Scientist: A lone tryptophan sits on a strand beside the helices of this site. The target is a RelE/ParE family toxin from a type II toxin-antitoxin system of Pseudomonadota, and the binder is an antibody Fv.

The target sequence: MELKWTSKALSDLARLYDFLVLASKPAAARTVQSLTQAPVILLTHPRMGEQLFQFEPREVRRIFTGEYEIRYELTGQTIYVLRLWYTRENR

The starting design: VH: QVQLVQSGAEVKKPGSSVKVSCKASGGTFSIAATHWVRQAPGQGLEWMGGIIPFLGTIDYNQRFKGRVTITADESTSTAYMELSSLRSEDTAVYYCARGGDIYAPFDVFHYWGQGTLVTVSS VL: DIVMTQTPLSLSVTPGQPASISCRSSQSLVNIFGVTSLHWYLQKPGQSPQLLIYFDSLRASGVPDRFSGSGSGTDFTLKISRVEAEDVGVYYCMQTLQLPPTFGQGTKLEIK

This is the structural model for those sequences.
């Protein structure tokens, strides 16, 4: 089982960091480190995230870490991190 | 496949500085973390610091008390480590190591450079 | 700093026999996600370190399945089910839970 980050997910991570650093550089660094570590649990528990059935036949799921959502796809022996969001971005 | 190629061996006098380069080639992403690890002759491994260029984050091991400066040039995919105020006990092999561009998180050192021997002698 | 202690510091093994290397941390390496930030590297003679095991039990790509990692929050073990001549070198555990990342002292594995 492998974990891979899409360019979109890496771009999301950079965007979230740039936003967070405006408030606190140490807090932004901790948050980004947490976001990169959170999906590792999926290598042993790939289906722990809530399935998003609107993406069928693609197996797309999500997990939450703090106030952030991580969307991922399970394809064969690979987990692709697709997107990351702050859960209140649309408020 | 990522390859890390470091600059060549150096002989330095005490009190001077050394700057070691680490050029990444291959692989999908050039934005992964680059870490610097040293190994004195016959000794274990010691982390010196690391940089994640696209996040702008740089962390240093406080044991070096500001003698280490780590930089990166994203346009050439090259990281640099400069160690100042050299002493004989700084004689070591200096490695760069890279956190995965596709192996998040950034603190797993999947790729290593060949090492750069720095000899500090009077 | 988190102190990492390896035992034994040196190990001589007959080819085909198992080997076991222990690593103990001065505090738990389990983060808030339940992920254990403990990794294993092998440095073969004259070579750079290479990743063997990451996050306690995950085998790196290309690493033979005779290598396995296991552990609990502070006590970790690297096992080699059948030692081969190519396994000679120095094994290091490393924690990345807190800055600075720290390595154990290393365990030198030799063939009898």
């Amino acid at each position: 089982m492998e974990l891979k980050w899409t360019s979109k997910a890496l771009s999301d991570l950079a965007r979230l960091y740039d936003f967070l650093v405006l408030a606190s550089k140490p807090a932004a660094a901790r948050t980004v480190q947490s976001l990169t570590q959170a999906p590792v649990i999926l290598l042993t528990h790939p289906r722990m995230g809530e399935q998003l059935f609107q993406f069928e036949p693609r197996e797309v799921r999500r997990i939450f870490t703090g106030e952030y959502e991580i969307r991922y796809e399970l394809t064969g022996q690979t987990i692709y991190v697709l997107r990351l969001w702050y859960t209140r971005e649309n408020r | 496949q990522v390859q890390l190629v470091q600059s060549g061996a150096e002989v330095k006098k005490p009190g001077s500085s050394v700057k070691v380069s680490c050029k990444a080639s291959g692989g999908t992403f050039s934005i992964a973390a680059t870490h610097w690890v040293r190994q004195a002759p016959g000794q274990g491994l010691e982390w010196m610091g690391g940089i994640i260029p696209f996040l702008g984050t740089i962390d240093y091991n406080q044991r070096f008390k500001g003698r280490v400066t780590i930089t990166a040039d994203e346009s050439t995919s090259t990281a640099y480590m400069e160690l100042s105020s050299l002493r004989s006990e700084d004689t070591a092999v200096y490695y760069c190591a890279r956190g995965g561009d596709i192996y998040a998180p950034f603190d797993v050192f999947h790729y290593w450079g060949q090492g750069t021997l720095v000899t500090v002698s009077s | 700093d988190i102190v990492m202690t390896q035992t034994p510091l040196s190990l001589s093994v007959t080819p085909g026999q198992p080997a076991s290397i222990s690593c103990r941390s001065s505090q738990s390496l389990v983060n808030i996600f339940g992920v254990t930030s403990l990794h294993w590297y092998l440095q073969k003679p004259g070579q750079s370190p290479q990743l063997l095991i990451y996050f306690d039990s995950l085998r790196a790509s290309g690493v033979p399945d005779r290598f396995s990692g296991s552990g609990s929050g502070t006590d970790f073990t690297l096992k080699i089910s059948r030692v081969e001549a190519e396994d000679v070198g120095v094994y290091y555990c490393m924690q990345t839970l807190q800055l600075p990342p720290t390595f154990g002292q290393g365990t030198k594995l030799e063939i009898k």

Colleague: Every structure and outcome here is computed, with no measurement behind it. Numbering runs sequentially along each chain, and binder residues are marked heavy or light. Each step changes the parent, meaning the best design so far.

Scientist: What's the verdict on light V to D at position 35 with light T to N at position 96?

Colleague: Unfavourable, with far weaker predicted binding. Light V35, in CDR-L1, rests against target V40, while light T96 in CDR-L3 grazes target Q33 and Q37. The variant has no reliable placement. A charge beside a hydrophobic patch may be costly, but either change could be responsible.

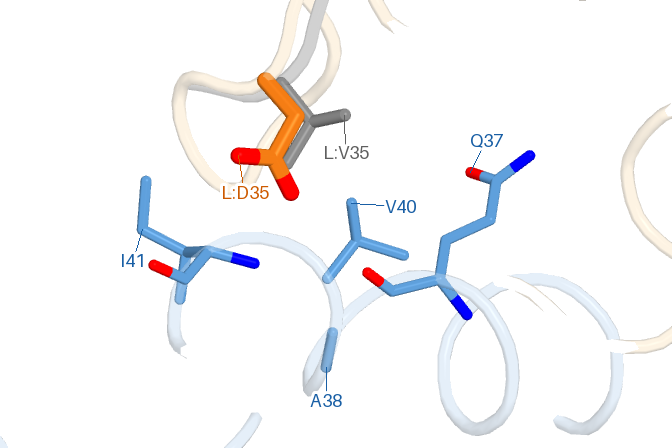
Light V to D at position 35, overlaid on the parent's pose near target Q37, A38, V40 and I41, with the old side chain gray, the new one orange and target residues blue. Throughout, dashed lines are the polar contacts of just the one model drawn; the text counts only contacts that most of the models share.

Scientist: What does light V to N at position 35 do to the strength of the complex?

Colleague: It strengthens the modelled complex, so this becomes the parent. Asparagine keeps the contact with target V40, probably suiting a partly exposed spot without bringing a charge. Elsewhere, heavy I102 gains a backbone-to-backbone hydrogen bond with that tryptophan, target W5, while heavy L55 meets target Q33 and heavy A104 meets target T36.

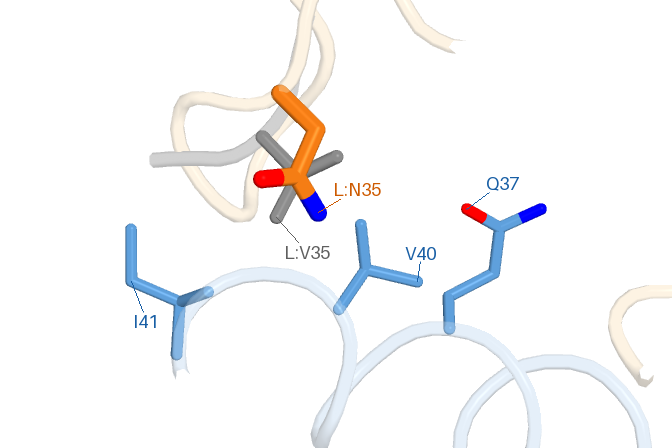
Light V to N at position 35, with target Q37, V40 and I41.

Scientist: How is affinity affected by heavy I to L at position 31 and heavy G to P at position 56?

Colleague: Predicted affinity drops sharply, and the parent stays. Heavy I31 in CDR-H1 lies against target L10, and heavy G56 in CDR-H2 skims target Y17 and K25. No convincing pose emerges afterwards. Proline may distort the loop's backbone, though leucine's different branching could also matter.

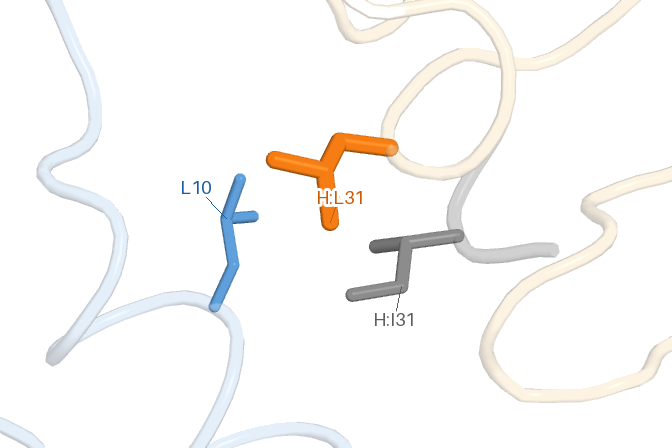
Heavy I to L at position 31, with target L10.

Scientist: What's the binding verdict on heavy F to L at position 106 with light Y to H at position 54?

Colleague: Unfavourable: much weaker computed binding. Heavy F106 in CDR-H3 covers target Q33 and T36, and light Y54, a framework residue, just reaches target L3 and L43. The new contacts are uncertain. Leucine may cover that helix less well than a flat ring, but it isn't tested alone.

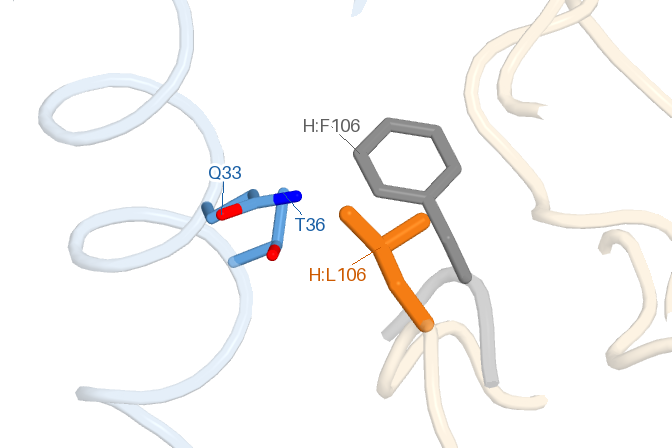
Heavy F to L at position 106, with target Q33 and T36.

Scientist: Briefly, how do heavy I to F at position 31 and light Y to M at position 54 change binding?

Colleague: They boost predicted binding, and both carry forward. Heavy F31 keeps target L10 and adds A14, plausibly because the ring spans more of that hydrophobic helix face. Light M54 only brushes target L43. Heavy I52 also gains target Q33, while heavy F54 loses target Y17. Neither change can take sole credit.

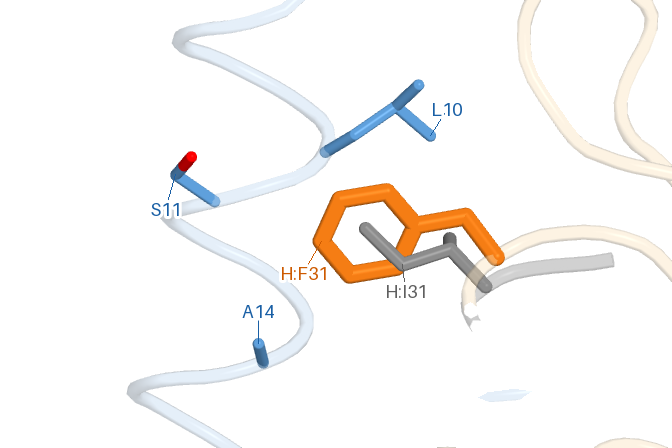
Heavy I to F at position 31, with target L10, S11 and A14.

Scientist: What's the verdict on heavy D to M at position 101 with light F to Q at position 33?

Colleague: Unfavourable, with binding expected to be far weaker. Heavy D101 in CDR-H3 makes only glancing contact with target W5 and L10, whereas light F33 in CDR-L1 lies across target S34, Q37 and A38. The variant can't be placed with confidence; perhaps flexible, polar glutamine is a poor substitute for that ring.

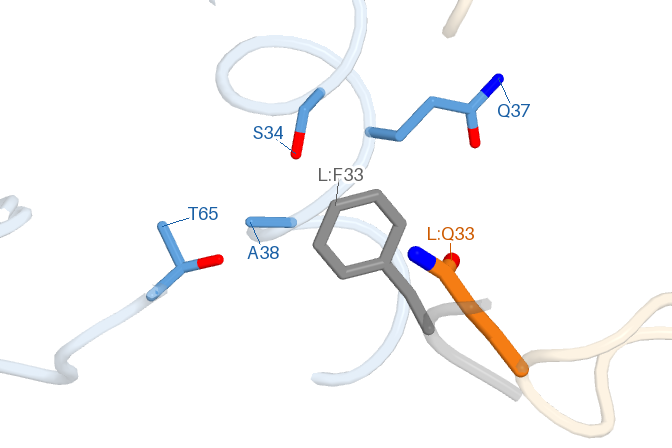
Light F to Q at position 33, with target S34, Q37, A38 and T65.

Scientist: What do heavy D to F at position 101 and heavy I to Y at position 102 do to the complex?

Colleague: They weaken it greatly in the prediction, so neither is kept. In the parent, heavy D101 sits at the fringe of target W5 and L10, and heavy I102 bonds to the backbone of W5. Two added rings might crowd that pairing, though there is no dependable pose to check.

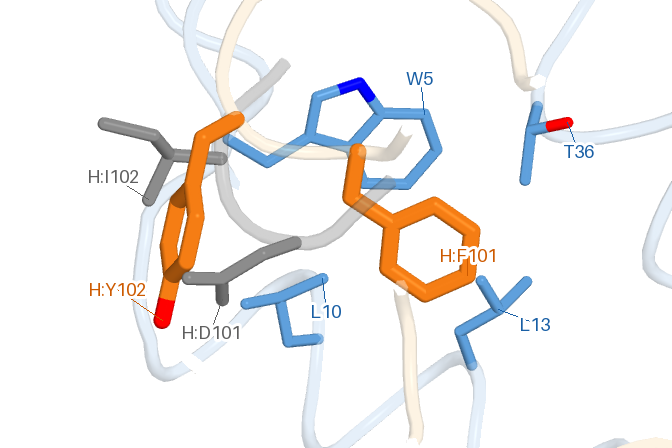
Heavy I to Y at position 102 and D to F at position 101, with target W5, L10, L13 and T36.

Scientist: Evaluate the effect on affinity of heavy G to D at position 56 with light L to Q at position 58.

Colleague: Predicted affinity increases, making this the parent. Where glycine hardly reaches, heavy D56 rests against target K25 and forms a salt bridge with it. Light Q58 in CDR-L2 keeps leucine's contact with target L43. The charge pair is a plausible explanation, though the step doesn't isolate it.

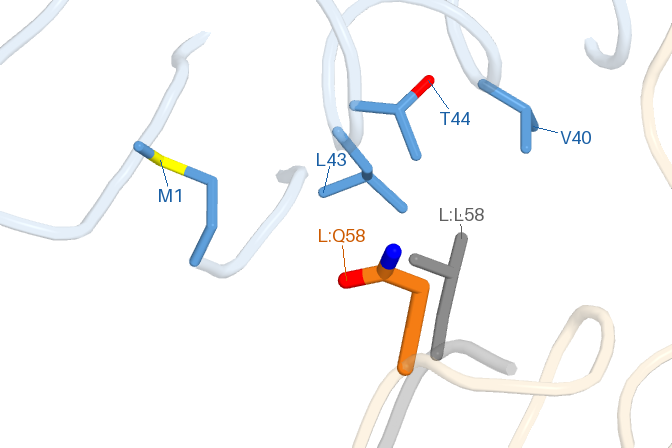
Light L to Q at position 58, with target M1, V40, L43 and T44.

Scientist: What's the binding verdict on heavy L to N at position 55 with light Q to F at position 58?

Colleague: Unfavourable: far weaker modelled binding. Heavy L55 in CDR-H2 nestles among target Y17, V32 and Q33, with a backbone hydrogen bond to Y17, and light Q58 touches target L43. Neither replacement holds a steady contact. Heavy I52, heavy D56 and light N35 also lose target Q33, K25 and I41, respectively. Asparagine may be too polar for leucine's niche.

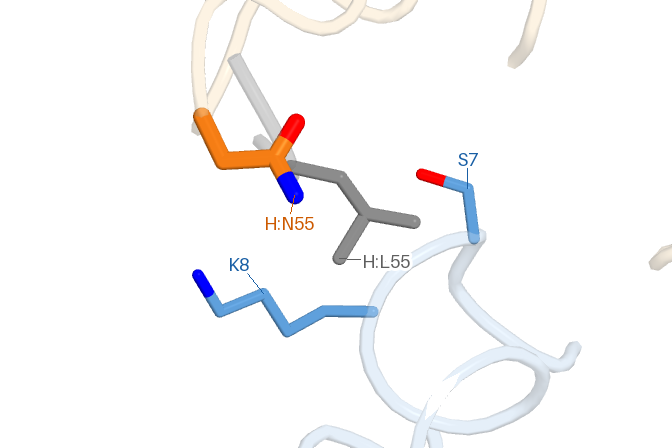
Heavy L to N at position 55, with the parent overlaid on the new pose near target S7 and K8.

Scientist: How do heavy A to I at position 104 and heavy P to A at position 105 change binding?

Colleague: They erode predicted binding severely. In CDR-H3, heavy I104 keeps target T36 but loses W5, and heavy A105 trades target T36 and V40 for Q33, keeping Q37. Heavy F54 gains target Y17 and heavy I102 leans on target W5, but heavy F31 loses target A14 and heavy F54 loses target L13 and V32. The small alanine and rigid proline may set how the whole binder sits.

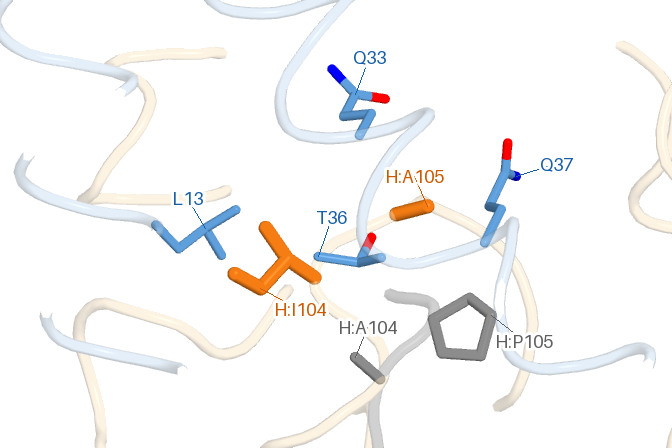
Heavy P to A at position 105 and A to I at position 104, with the parent overlaid on the new pose near target L13, Q33, T36 and Q37.

Scientist: What's the verdict on heavy F to K at position 31 with heavy T to R at position 57?

Colleague: Unfavourable, with a steep fall in computed binding. Heavy F31 covers target L10 and A14, while heavy T57 in CDR-H2 grazes target A29 and Q33. The variant's pose is unresolved. Lysine probably suits that hydrophobic patch poorly, and arginine adds bulk and more positive charge.

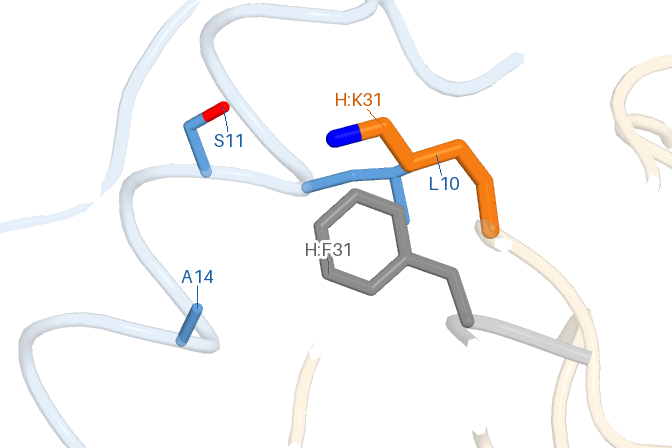
Heavy F to K at position 31, with target L10, S11 and A14.

Scientist: What do heavy L to F at position 55 and heavy Y to W at position 103 do to the strength of the complex?

Colleague: They are predicted to weaken it greatly. Heavy L55 fits against target Y17, V32 and Q33, and heavy Y103 in CDR-H3 lies along target K4. Both replacements are larger and may not fit, but without a trustworthy pose that remains an inference.

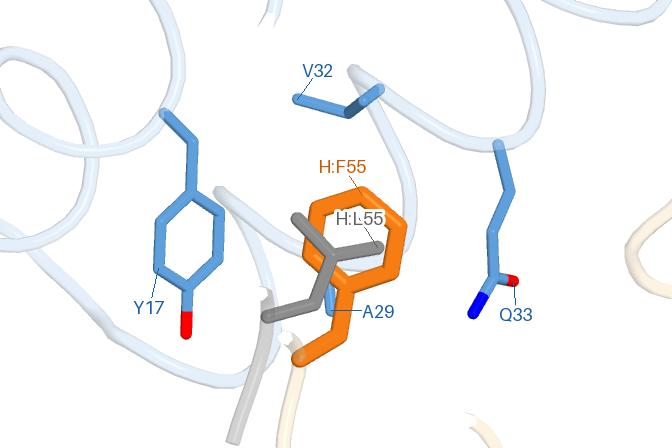
Heavy L to F at position 55, with target Y17, A29, V32 and Q33.

Scientist: How does affinity respond to heavy P to G at position 105 with light F to H at position 33?

Colleague: Expected affinity decreases sharply. Light H33 keeps the ring's contacts and adds hydrogen bonds to target S34, including its backbone. Heavy G105, however, loses target V40 and only skims T36 and Q37. Heavy I102 and Y103 gain target L10 and L3, respectively, while heavy F54 loses target L13 and A14, and heavy A104 loses target W5. A looser loop may outweigh the added bonds.

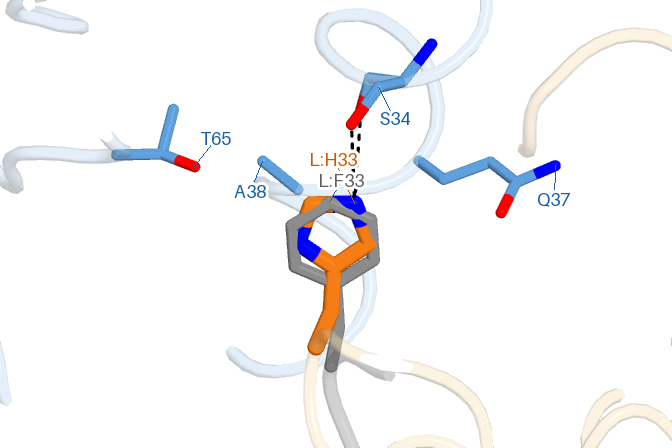
Light F to H at position 33, with target S34, Q37, A38 and T65.

Scientist: What's the binding verdict on heavy A to Y at position 104 with light S to Y at position 61?

Colleague: Unfavourable: weaker predicted binding. Heavy A104 tucks against target W5 and T36, whereas tyrosine finds no stable contact, perhaps for lack of room. Light position 61, in CDR-L2, only brushes target E2 with either side chain.

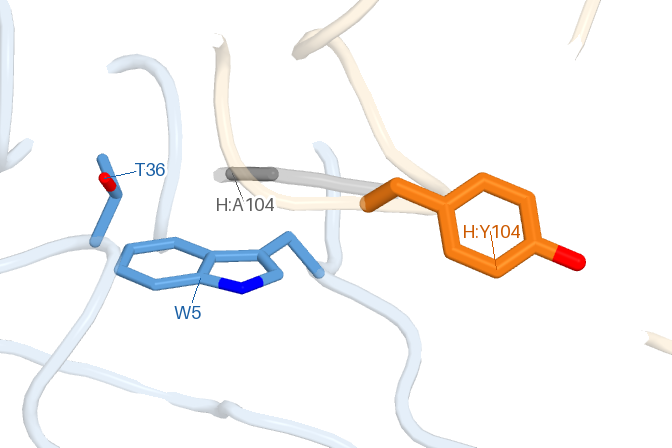
Heavy A to Y at position 104, with target W5 and T36.

Scientist: Explain briefly how heavy L to A at position 55 and light F to L at position 33 change binding.

Colleague: They erode modelled binding heavily, and the parent stands. Heavy L55 meets target Y17, V32 and Q33, and light F33 meets target S34, Q37 and A38. No clear pose survives. Both replacements are hydrophobic but smaller, which suggests that size and shape matter too.

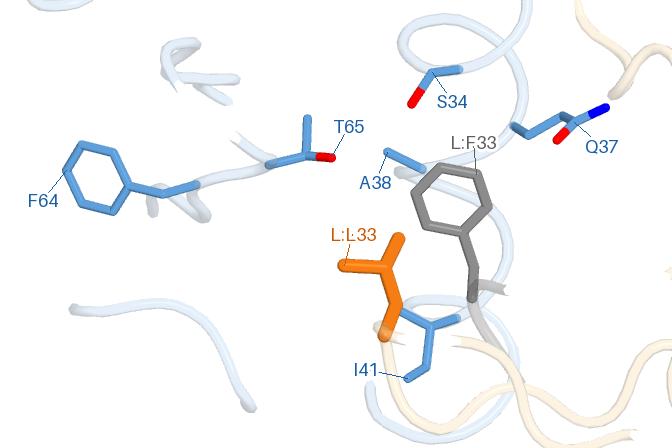
Light F to L at position 33, with target S34, Q37, A38, I41, F64 and T65.

Scientist: Which design is best overall?

Colleague: The one carrying heavy F31 and D56 with light N35, M54 and Q58. It is predicted to bind far better than the start, with a confidently modelled interface.

Its sequence: VH: QVQLVQSGAEVKKPGSSVKVSCKASGGTFSFAATHWVRQAPGQGLEWMGGIIPFLDTIDYNQRFKGRVTITADESTSTAYMELSSLRSEDTAVYYCARGGDIYAPFDVFHYWGQGTLVTVSS VL: DIVMTQTPLSLSVTPGQPASISCRSSQSLVNIFGNTSLHWYLQKPGQSPQLLIMFDSQRASGVPDRFSGSGSGTDFTLKISRVEAEDVGVYYCMQTLQLPPTFGQGTKLEIK

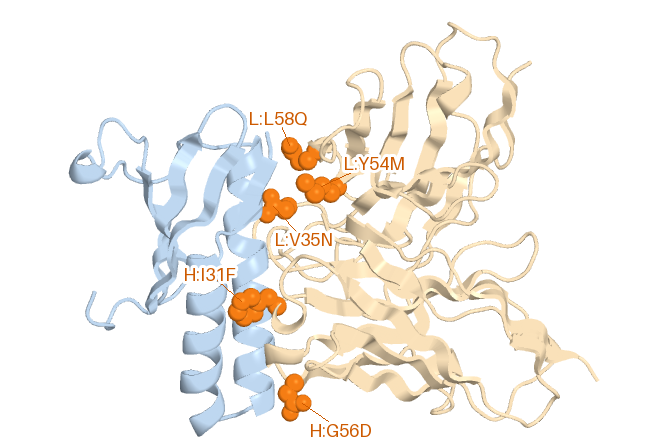
The whole final complex, with the target pale blue, the binder pale orange and side chains that differ from the start as orange spheres.

Scientist: So what does this target want from a binder?

Colleague: The predictions favour closely fitted hydrophobic groups on its helices. That means rings at heavy 31 and 54 over target L10, L13 and A14, leucine at heavy 55 against target Y17 and V32, and rings at heavy 106, light 33 and light 55 along target Q33 to V40. In CDR-H3, they favour small heavy A104 and rigid heavy P105, with hydrogen bonds from the heavy I102 backbone to target W5 and from heavy D107 to target Q37. Around these, the best design puts an acid at heavy 56 facing target K25, and neutral amides at light 35 and 58 beside target V40 and L43.

They argue against charge at heavy 31 or light 35, proline at heavy 56, extra bulk at heavy 101 to 104, and replacing heavy L55, P105 or F106, or light F33. Those warnings all come from paired changes; only asparagine at light 35 shows its predicted effect alone.